# Design review: a minibinder against L-2-amino-thiazoline-4-carboxylic acid hydrolase

Target, a bacterial L-2-amino-thiazoline-4-carboxylic acid hydrolase (possibly one domain of it): MEYLEGGRFGRITKHLRKQGYENEMEDILHDSKNFPKLKKPEQTKYVETVMGRMEKSIGKDNAERVLFECGVQCCGKSWSSFVKRIWNQSKSMNDFFIKLNEEEERYNTQFTYDPDRNSIAIERSKCVCGLINKGKPFKTHKSYCKCSIGHMSVFFNTVFNVKEVHIKQSIYSGSDTCKWHIQLK

Starting binder, 63 residues: SEEELKERARKIVAALMKLNEDATDFEVFSLAGDYLDDMDDPYQIGAVVKNSIEEYKRVVAAQ

Structure prediction before any mutation:
């Protein structure tokens, strides 16, 4: 059975295989080679379908672990080197978040550091994930955006010591904006 | 080398932008990094990929 291996979707295929779910992949991904041929709203709906198949086949906790690693890959060396560069150019914690906000304004993103709690609040007003952002918000199986936990974990662990990452809400789970909370050690 | 990184980034970004006409810069930035994971100097990858995206967009806009 051949599955879609490339692009943004191919991260799901890769990490299902790496985490040992090769036997479940046929049930989850049997029609994935058709994904690139779908119109963009149908691509979003297909991702929702795949999330449902994953939760059914391997369980919600395991599906979230697969998504976490998809998010780790999504951050990758592009975003890690970006944030490291901003950090190396910064004179203080305050200066870092000023520079980071200047760079990320193009993605409708605002970072707020709370020095009393040693935490970061992140709000983004438009979804940037091209796998899903051309269709309607998910009605069922709303866990896909938890991949951002992996992304934010790698991003901030590059320059800080992250204790915990929470996704508070996301546009494609039905909220007005995407919100994360990053607790530093 | 830095020249090798720039040349690879330019080719990878061009291919990704052509194959994904409506891909966002966020996505291209992320995906290009996947193909550059083997480079020796990780601090430059983000800057080089960002510059390659901007260069591609300038070239296309000039057509």
């Amino acid at each position: 059975m051949e599955y879609l291996e490339g692009g943004r979707f191919g991260r799901i295929t890769k990490h299902l295989r790496k985490q040992g779910y090769e036997n479940e992949m046929e049930d989850i991904l049997h029609d994935s080679k058709n994904f690139p041929k779908l119109k963009k709203p149908e691509q979003t709906k297909y991702v929702e379908t795949v999330m449902g198949r994953m939760e059914k086949s391997i369980g919600k906790d395991n599906a979230e672990r697969v998504l976490f690693e998809c998010g780790v890959q999504c951050c990758g060396k592009s975003w890690s080197s970006f944030v490291k560069r901003i950090w190396n150019q910064s004179k203080s914690m305050n200066d870092f978040f000023i520079k980071l906000n200047e760079e990320e304004e193009r993605y409708n993103t605002q970072f707020t550091y709370d020095p009393d709690r040693n935490s970061i609040a992140i709000e983004r007003s438009k979804c940037v994930c091209g796998l899903i952002n051309k269709g309607k918000p998910f009605k069922t199986h709303k866990s896909y955006c938890k991949c951002s936990i992996g992304h934010m974990s790698v991003f901030f662990n590059t320059v800080f010591n992250v204790k915990e990452v929470h996704i508070k809400q996301s546009i494609y789970s039905g909220s007005d904006t995407c919100k994360w909370h990053i607790q530093l050690k | 080398s830095e020249e090798e990184l720039k040349e690879r980034a330019r080719k990878i970004v061009a291919a990704l932008m052509k194959l994904n006409e409506d891909a966002t810069d966020f996505e291209v930035f992320s995906l290009a990094g996947d193909y550059l994971d083997d480079m020796d100097d990780p601090y430059q990858i983000g800057a080089v990929v960002k510059n390659s995206i901007e260069e591609y967009k300038r070239v296309v806009a000039a057509q």

The target site combines basic residues (Arg8, Arg11, Lys40, Lys77, Arg85, Lys134) with a largely nonpolar patch around Trp79, Tyr107 and Val128. The starting binder lays helix 2 across that patch and alongside Arg8 and Arg11, while its helix 3 meets the target from Lys77 to Arg85.

All structures and effects on binding described here are computed, not measured. Each candidate is built on the best design so far, and every substitution is in the binder.

## Candidate 1: p.Ser30Asp

Binder Ser30, in helix 2, hydrogen-bonds to target Arg11 and to the backbone of Cys74, against which it also rests. In terms of predicted binding, p.Ser30Asp is a step backward from the starting design.

The variant cannot be placed reliably on the target. An acid might seem a natural partner for Arg11, but aspartate is larger and lacks serine's ability to donate a side-chain hydrogen bond, which may matter beside the target backbone.

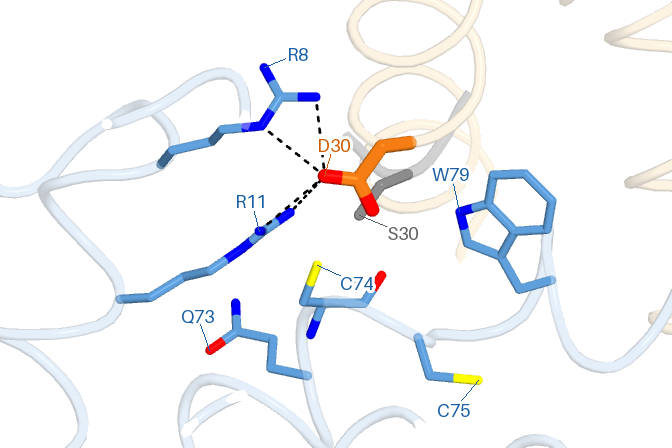
The p.Ser30Asp substitution, with the old side chain in gray, the new one in orange, and target residues including Arg11 and Cys74 in blue. Only one of the repeated predictions is pictured each time, with dashes for its possible hydrogen bonds; the text counts only contacts that most of the models share.

## Candidate 2: p.Ser30Asn

The same serine, bridging target Arg11 and Cys74, now becomes a neutral amide. Predicted affinity after p.Ser30Asn stands below that of the starting design.

Again no dependable bound arrangement emerges. Asparagine is uncharged and can donate hydrogen bonds, so size or geometry is the likelier problem shared with aspartate. Ser30 stays.

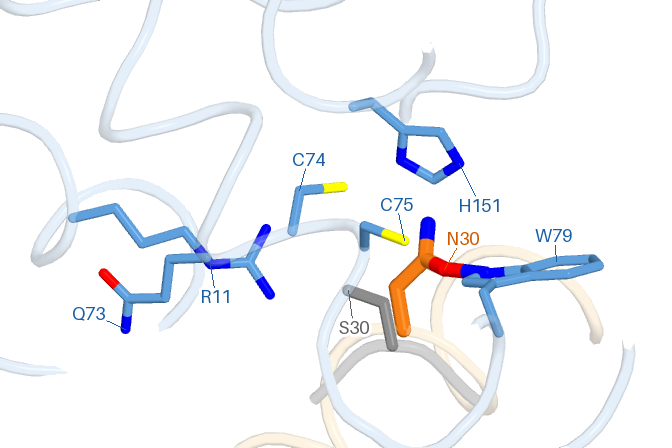
The p.Ser30Asn substitution beside target Arg11, Gln73 and Cys74.

## Candidate 3: p.Tyr43Met and p.Ile45Trp

In binder helix 3, Tyr43 only grazes target Ser81, Lys84, Arg85 and Asn88, while Ile45 leans on Lys77. With both substitutions, modelled binding is down against the starting design.

The model settles on no clear complex, and neither change is kept. Tryptophan may be too bulky here, but its effect cannot be separated from the loss of the tyrosine.

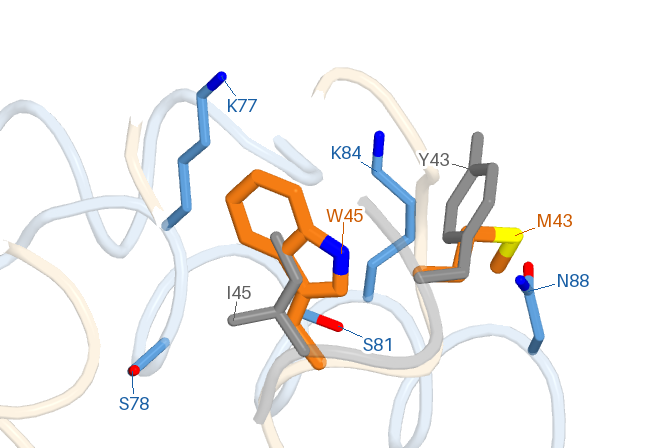
The p.Tyr43Met and p.Ile45Trp substitutions with target Lys77, Ser81, Lys84 and Asn88.

## Candidate 4: p.Ala47Ser

Binder Ala47, in helix 3, rests against target Arg85. For predicted binding, p.Ala47Ser is neither a gain nor a loss.

The new hydroxyl hydrogen-bonds to Arg85. That bond probably does little more than replace interactions with water, and Ala47 is retained.

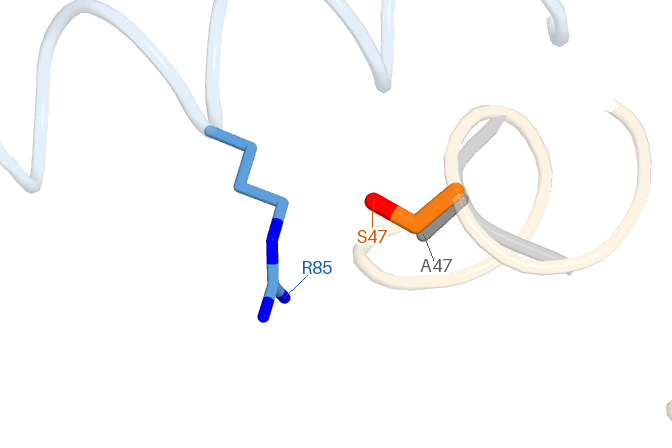
The p.Ala47Ser substitution next to target Arg85.

## Candidate 5: p.Leu31Trp

Binder Leu31, in helix 2, lies against target Gly7 and Arg8. Expected affinity after p.Leu31Trp falls below that of the starting design.

The variant's placement is uncertain. Packing against glycine brings a side chain close to the target backbone, plausibly leaving too little room for an indole ring. Leu31 stays.

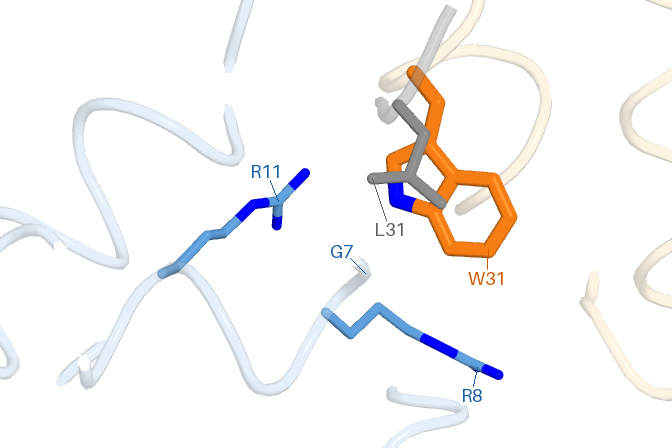
The p.Leu31Trp substitution with target Gly7, Arg8 and Arg11.

## Candidate 6: p.Phe29Ala

Binder Phe29, in helix 2, contacts target Ser78, Trp79 and Phe82, and its backbone hydrogen-bonds to Ser78. With p.Phe29Ala, computed binding is far down against the starting design.

No convincing complex is found, and the change is dropped. Cutting the ring back to a methyl group presumably removes nonpolar packing on which this design depends.

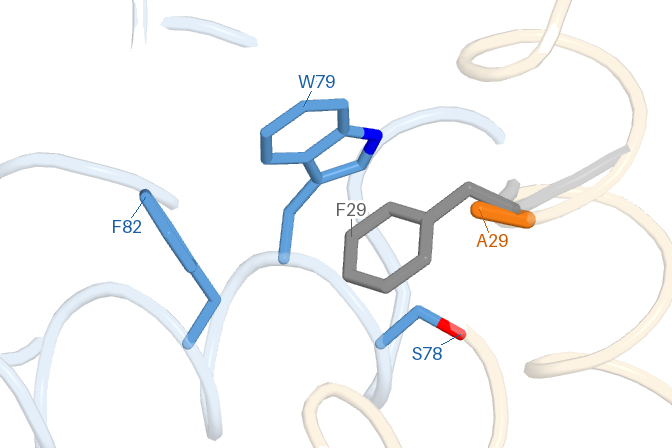
The p.Phe29Ala variant laid onto the earlier design's pose, with target Ser78, Trp79 and Phe82.

## Candidate 7: p.Ile45Gln

Binder Ile45, the branched helix 3 residue against target Lys77, becomes a longer, polar glutamine. In terms of predicted binding, p.Ile45Gln is an improvement over the starting design and is carried forward.

Gln45 lies against target Ser81 instead. Binder Leu19, Leu36 and Pro42 gain packing with target Gly7, Lys77 and Ser81, respectively. Meanwhile binder Asp37 loses its salt bridge to Lys77, Gly46 its backbone hydrogen bond to Ser81, and Ala47 its contact with Arg85. Glutamine may suit this polar surface better, though the benefit could also come from the wider resettling.

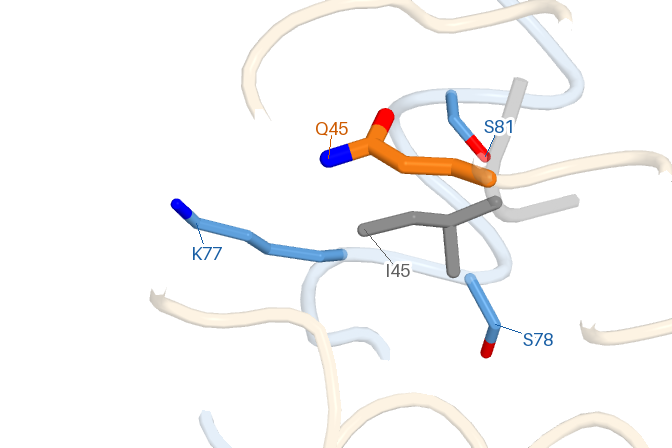
The p.Ile45Gln substitution with target Lys77, Ser78 and Ser81.

## Candidate 8: p.Asp34Asn

Binder Asp34, in helix 2, forms a salt bridge with target Arg11 and a hydrogen bond with Gln73. Predicted affinity after p.Asp34Asn stands far below that of the best design so far.

The variant has no well-defined position on the target. Because asparagine nearly preserves the shape while removing the charge, the ionic pairing with Arg11 looks like an anchor. Asp34 stays.

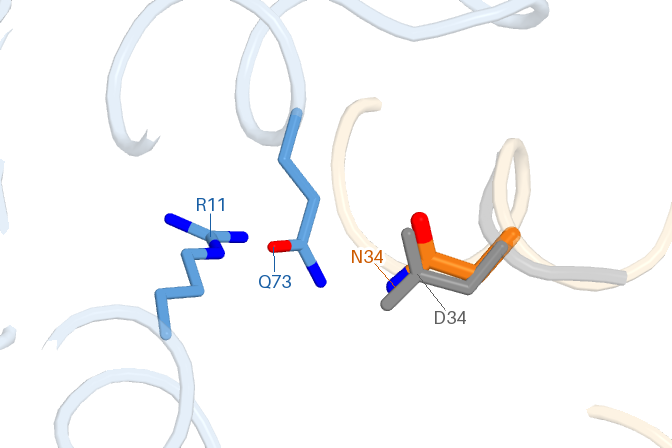
The p.Asp34Asn substitution facing target Arg11 and Gln73.

## Candidate 9: p.Glu27Asp and p.Phe29Met

In binder helix 2, Glu27 touches target Arg8 and Gly130, with a salt bridge to the first and a hydrogen bond to the backbone of the second. Binder Phe29 covers target Ser78, Trp79 and Phe82. With this pair, modelled binding is up against the best design so far, and both are kept.

Asp27 preserves both polar links but no longer packs against Gly130, and Met29 keeps the phenylalanine's contacts. Binder Ser30 and Leu31 gain packing with target Cys74 and Arg8, respectively. A shorter acid and a more flexible hydrophobe may let the helix sit closer, but neither can be credited alone.

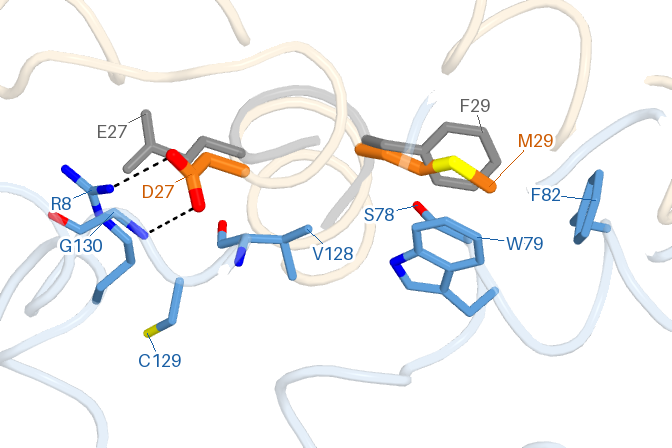
The p.Glu27Asp and p.Phe29Met substitutions with target Arg8, Trp79, Phe82 and Gly130.

## Candidate 10: p.Pro42Asp

Binder Pro42, in helix 3, sits against target Ser81 and Lys84 and makes a backbone hydrogen bond to Arg85. For predicted binding, p.Pro42Asp is a step backward from the best design so far.

Asp42 only brushes Ser81 and Lys84 and forms no salt bridge. Binder Tyr43 loses its packing with target Arg85, and binder Gln45 trades packing for a hydrogen bond at Ser81. New backbone hydrogen bonds from binder Asn20 and Leu36 to target Lys40 and Lys77 do not compensate. Proline's compact ring probably helps seat helix 3, and it stays.

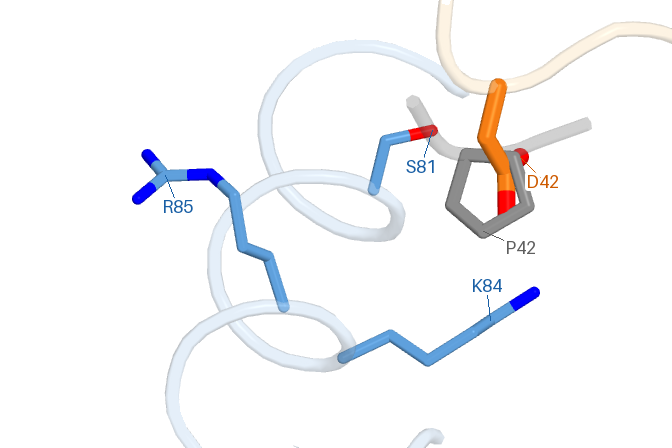
The p.Pro42Asp substitution with target Ser81, Lys84 and Arg85.

## Candidate 11: p.Pro42Asp and p.Gln45Ile

Binder Pro42 and Gln45 both touch target Ser81, with the proline also reaching Lys84 and Arg85. Computed affinity after these substitutions stands far below that of the best design so far.

No reliable complex results, and the pair is dropped. The loss exceeds that from p.Pro42Asp alone, suggesting that Gln45 helps even without the proline.

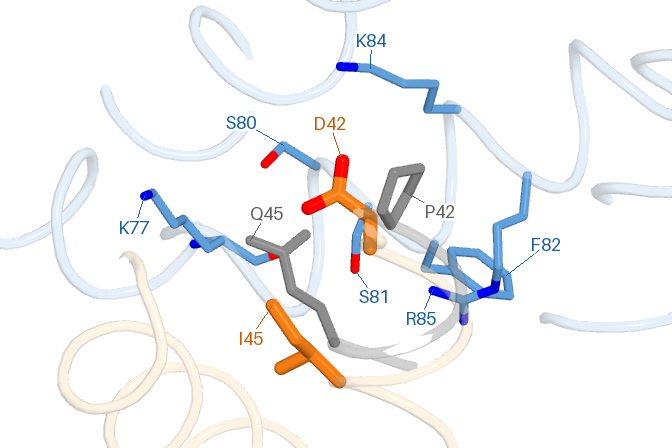
The p.Pro42Asp and p.Gln45Ile variant laid onto the earlier design's pose, with target Lys77, Ser81, Lys84 and Arg85.

## Candidate 12: p.Phe26His and p.Met29Ala

In binder helix 2, Phe26 nestles among target Trp79, Tyr107 and Val128, while Met29 contacts target Ser78, Trp79 and Phe82. With both substitutions, predicted binding is up against the best design so far, and they are carried forward.

His26 keeps the same partners. Ala29 retains the backbone hydrogen bond to Ser78 but packs only against Trp79. Binder Glu21 loses a salt bridge, and Asp22 a backbone hydrogen bond, to target Arg8. These contacts do not explain the gain. The contrast with candidate 6 suggests that alanine's effect at position 29 depends on the rest of the binder.

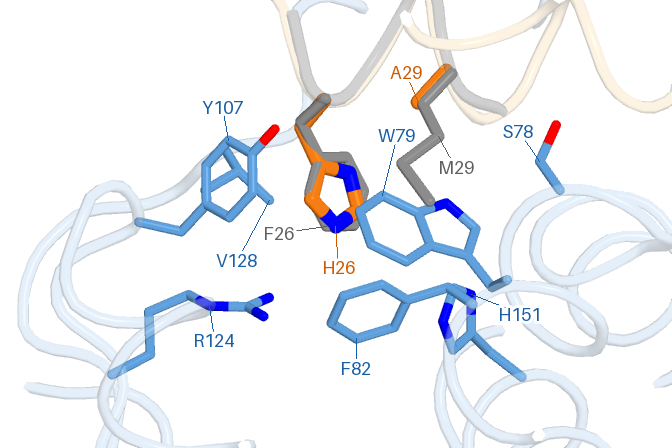
The p.Phe26His and p.Met29Ala substitutions with target Trp79, Phe82, Tyr107 and Val128.

## Candidate 13: p.His26Phe

Binder His26, against target Trp79, Tyr107 and Val128, returns to phenylalanine. In terms of modelled binding, p.His26Phe improves on the best design so far and is kept.

The ring's partners are unchanged, while binder Asp22 exchanges its salt bridge with target Lys134 for a backbone hydrogen bond. The less polar ring probably suits this patch better. This design differs from candidate 9 only by Ala29, so alanine is favored over methionine in this setting, and histidine was not the source of the preceding gain.

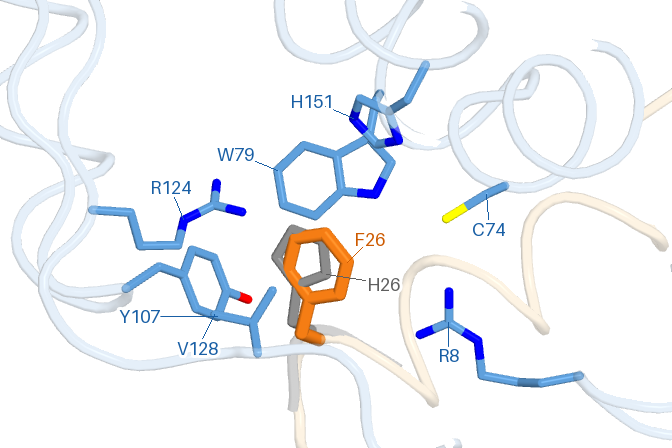
The p.His26Phe substitution among target Trp79, Tyr107, Val128 and His151.

## Candidate 14: p.Ser30Asp and p.Gln45Ile

Binder Ser30 hydrogen-bonds to target Arg11 through both side chain and backbone, and also to the Cys74 backbone. Binder Gln45 rests on target Ser81. Expected affinity after replacing both stands far below that of the best design so far.

The bound arrangement is unresolved, and neither change is kept. Disturbing helices 2 and 3 together may leave neither able to steady the other.

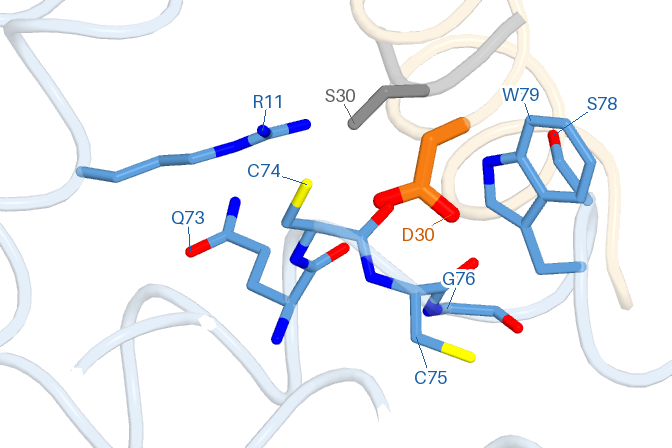
The p.Ser30Asp substitution, with the variant laid onto the earlier design's pose, near target Arg11, Cys74 and Trp79.

## Candidate 15: p.Ser30Asp and p.Pro42Asp

Aspartates replace binder Ser30, which links target Arg11 and Cys74, and binder Pro42, which meets target Ser81, Lys84 and Arg85. Computed binding is far down against the best design so far.

The model offers no trustworthy placement, and the pair is dropped. Each substitution was unfavorable alone in an earlier design, so local fit appears to outweigh added negative charge, even at this basic site.

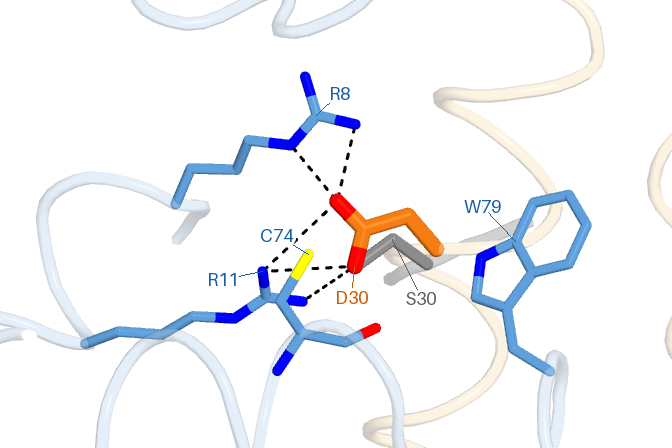
The p.Ser30Asp substitution of this pair, with target Arg8, Arg11, Cys74 and Trp79.

## Candidate 16: p.Ser30Asp

Here only binder Ser30 changes, with its hydrogen bonds to target Arg11 and the Cys74 backbone. For predicted binding, p.Ser30Asp is a step backward from the best design so far, and serine stays.

Asp30 forms salt bridges with target Arg8 and Arg11, touches Cys74 and keeps the backbone bond to Arg11. However, the hydrogen bond to the Cys74 backbone disappears, as does binder Asp22's backbone bond to target Lys134. A small, well-placed hydroxyl seems worth more than the new ion pairs. The loss is milder than in candidate 14, which again supports Gln45.

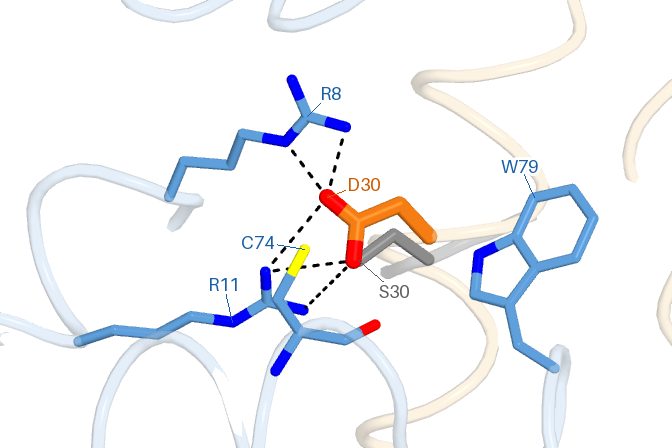
The single p.Ser30Asp substitution with target Arg8, Arg11, Cys74 and Trp79.

## The resulting design and what the target wants

The best design overall is candidate 13, which carries p.Glu27Asp, p.Phe29Ala and p.Ile45Gln. It is predicted to bind far better than the start, with a confidently modelled interface.

Final sequence: SEEELKERARKIVAALMKLNEDATDFDVASLAGDYLDDMDDPYQQGAVVKNSIEEYKRVVAAQ

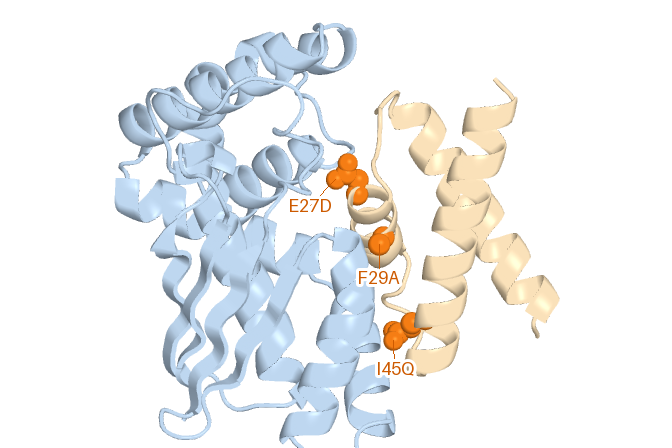
The whole final complex, with the target in pale blue, the binder in pale orange and the side chains that differ from the start as orange spheres.

In binder helix 2, the predictions favor a nonpolar aromatic ring at position 26 for target Trp79, Tyr107 and Val128, serine at 30 for Arg11 and the Cys74 backbone, and leucine at 31 for Gly7 and Arg8. They strongly favor an acid at 34 to pair with target Arg11. An acid at 27 pairs with target Arg8, although aspartate's advantage over glutamate is never isolated. Alanine at 29 is favored with binder Asp27 and Gln45 present but is very costly in the starting design, so it needs rechecking in any new background.

In binder helix 3, the predictions favor proline at 42 and glutamine at 45 around target Ser81, and accept alanine or serine at 47. They argue against neutralizing Asp34, enlarging Ser30 or Leu31, and placing aspartate at 30 or 42 simply because positive target residues are nearby.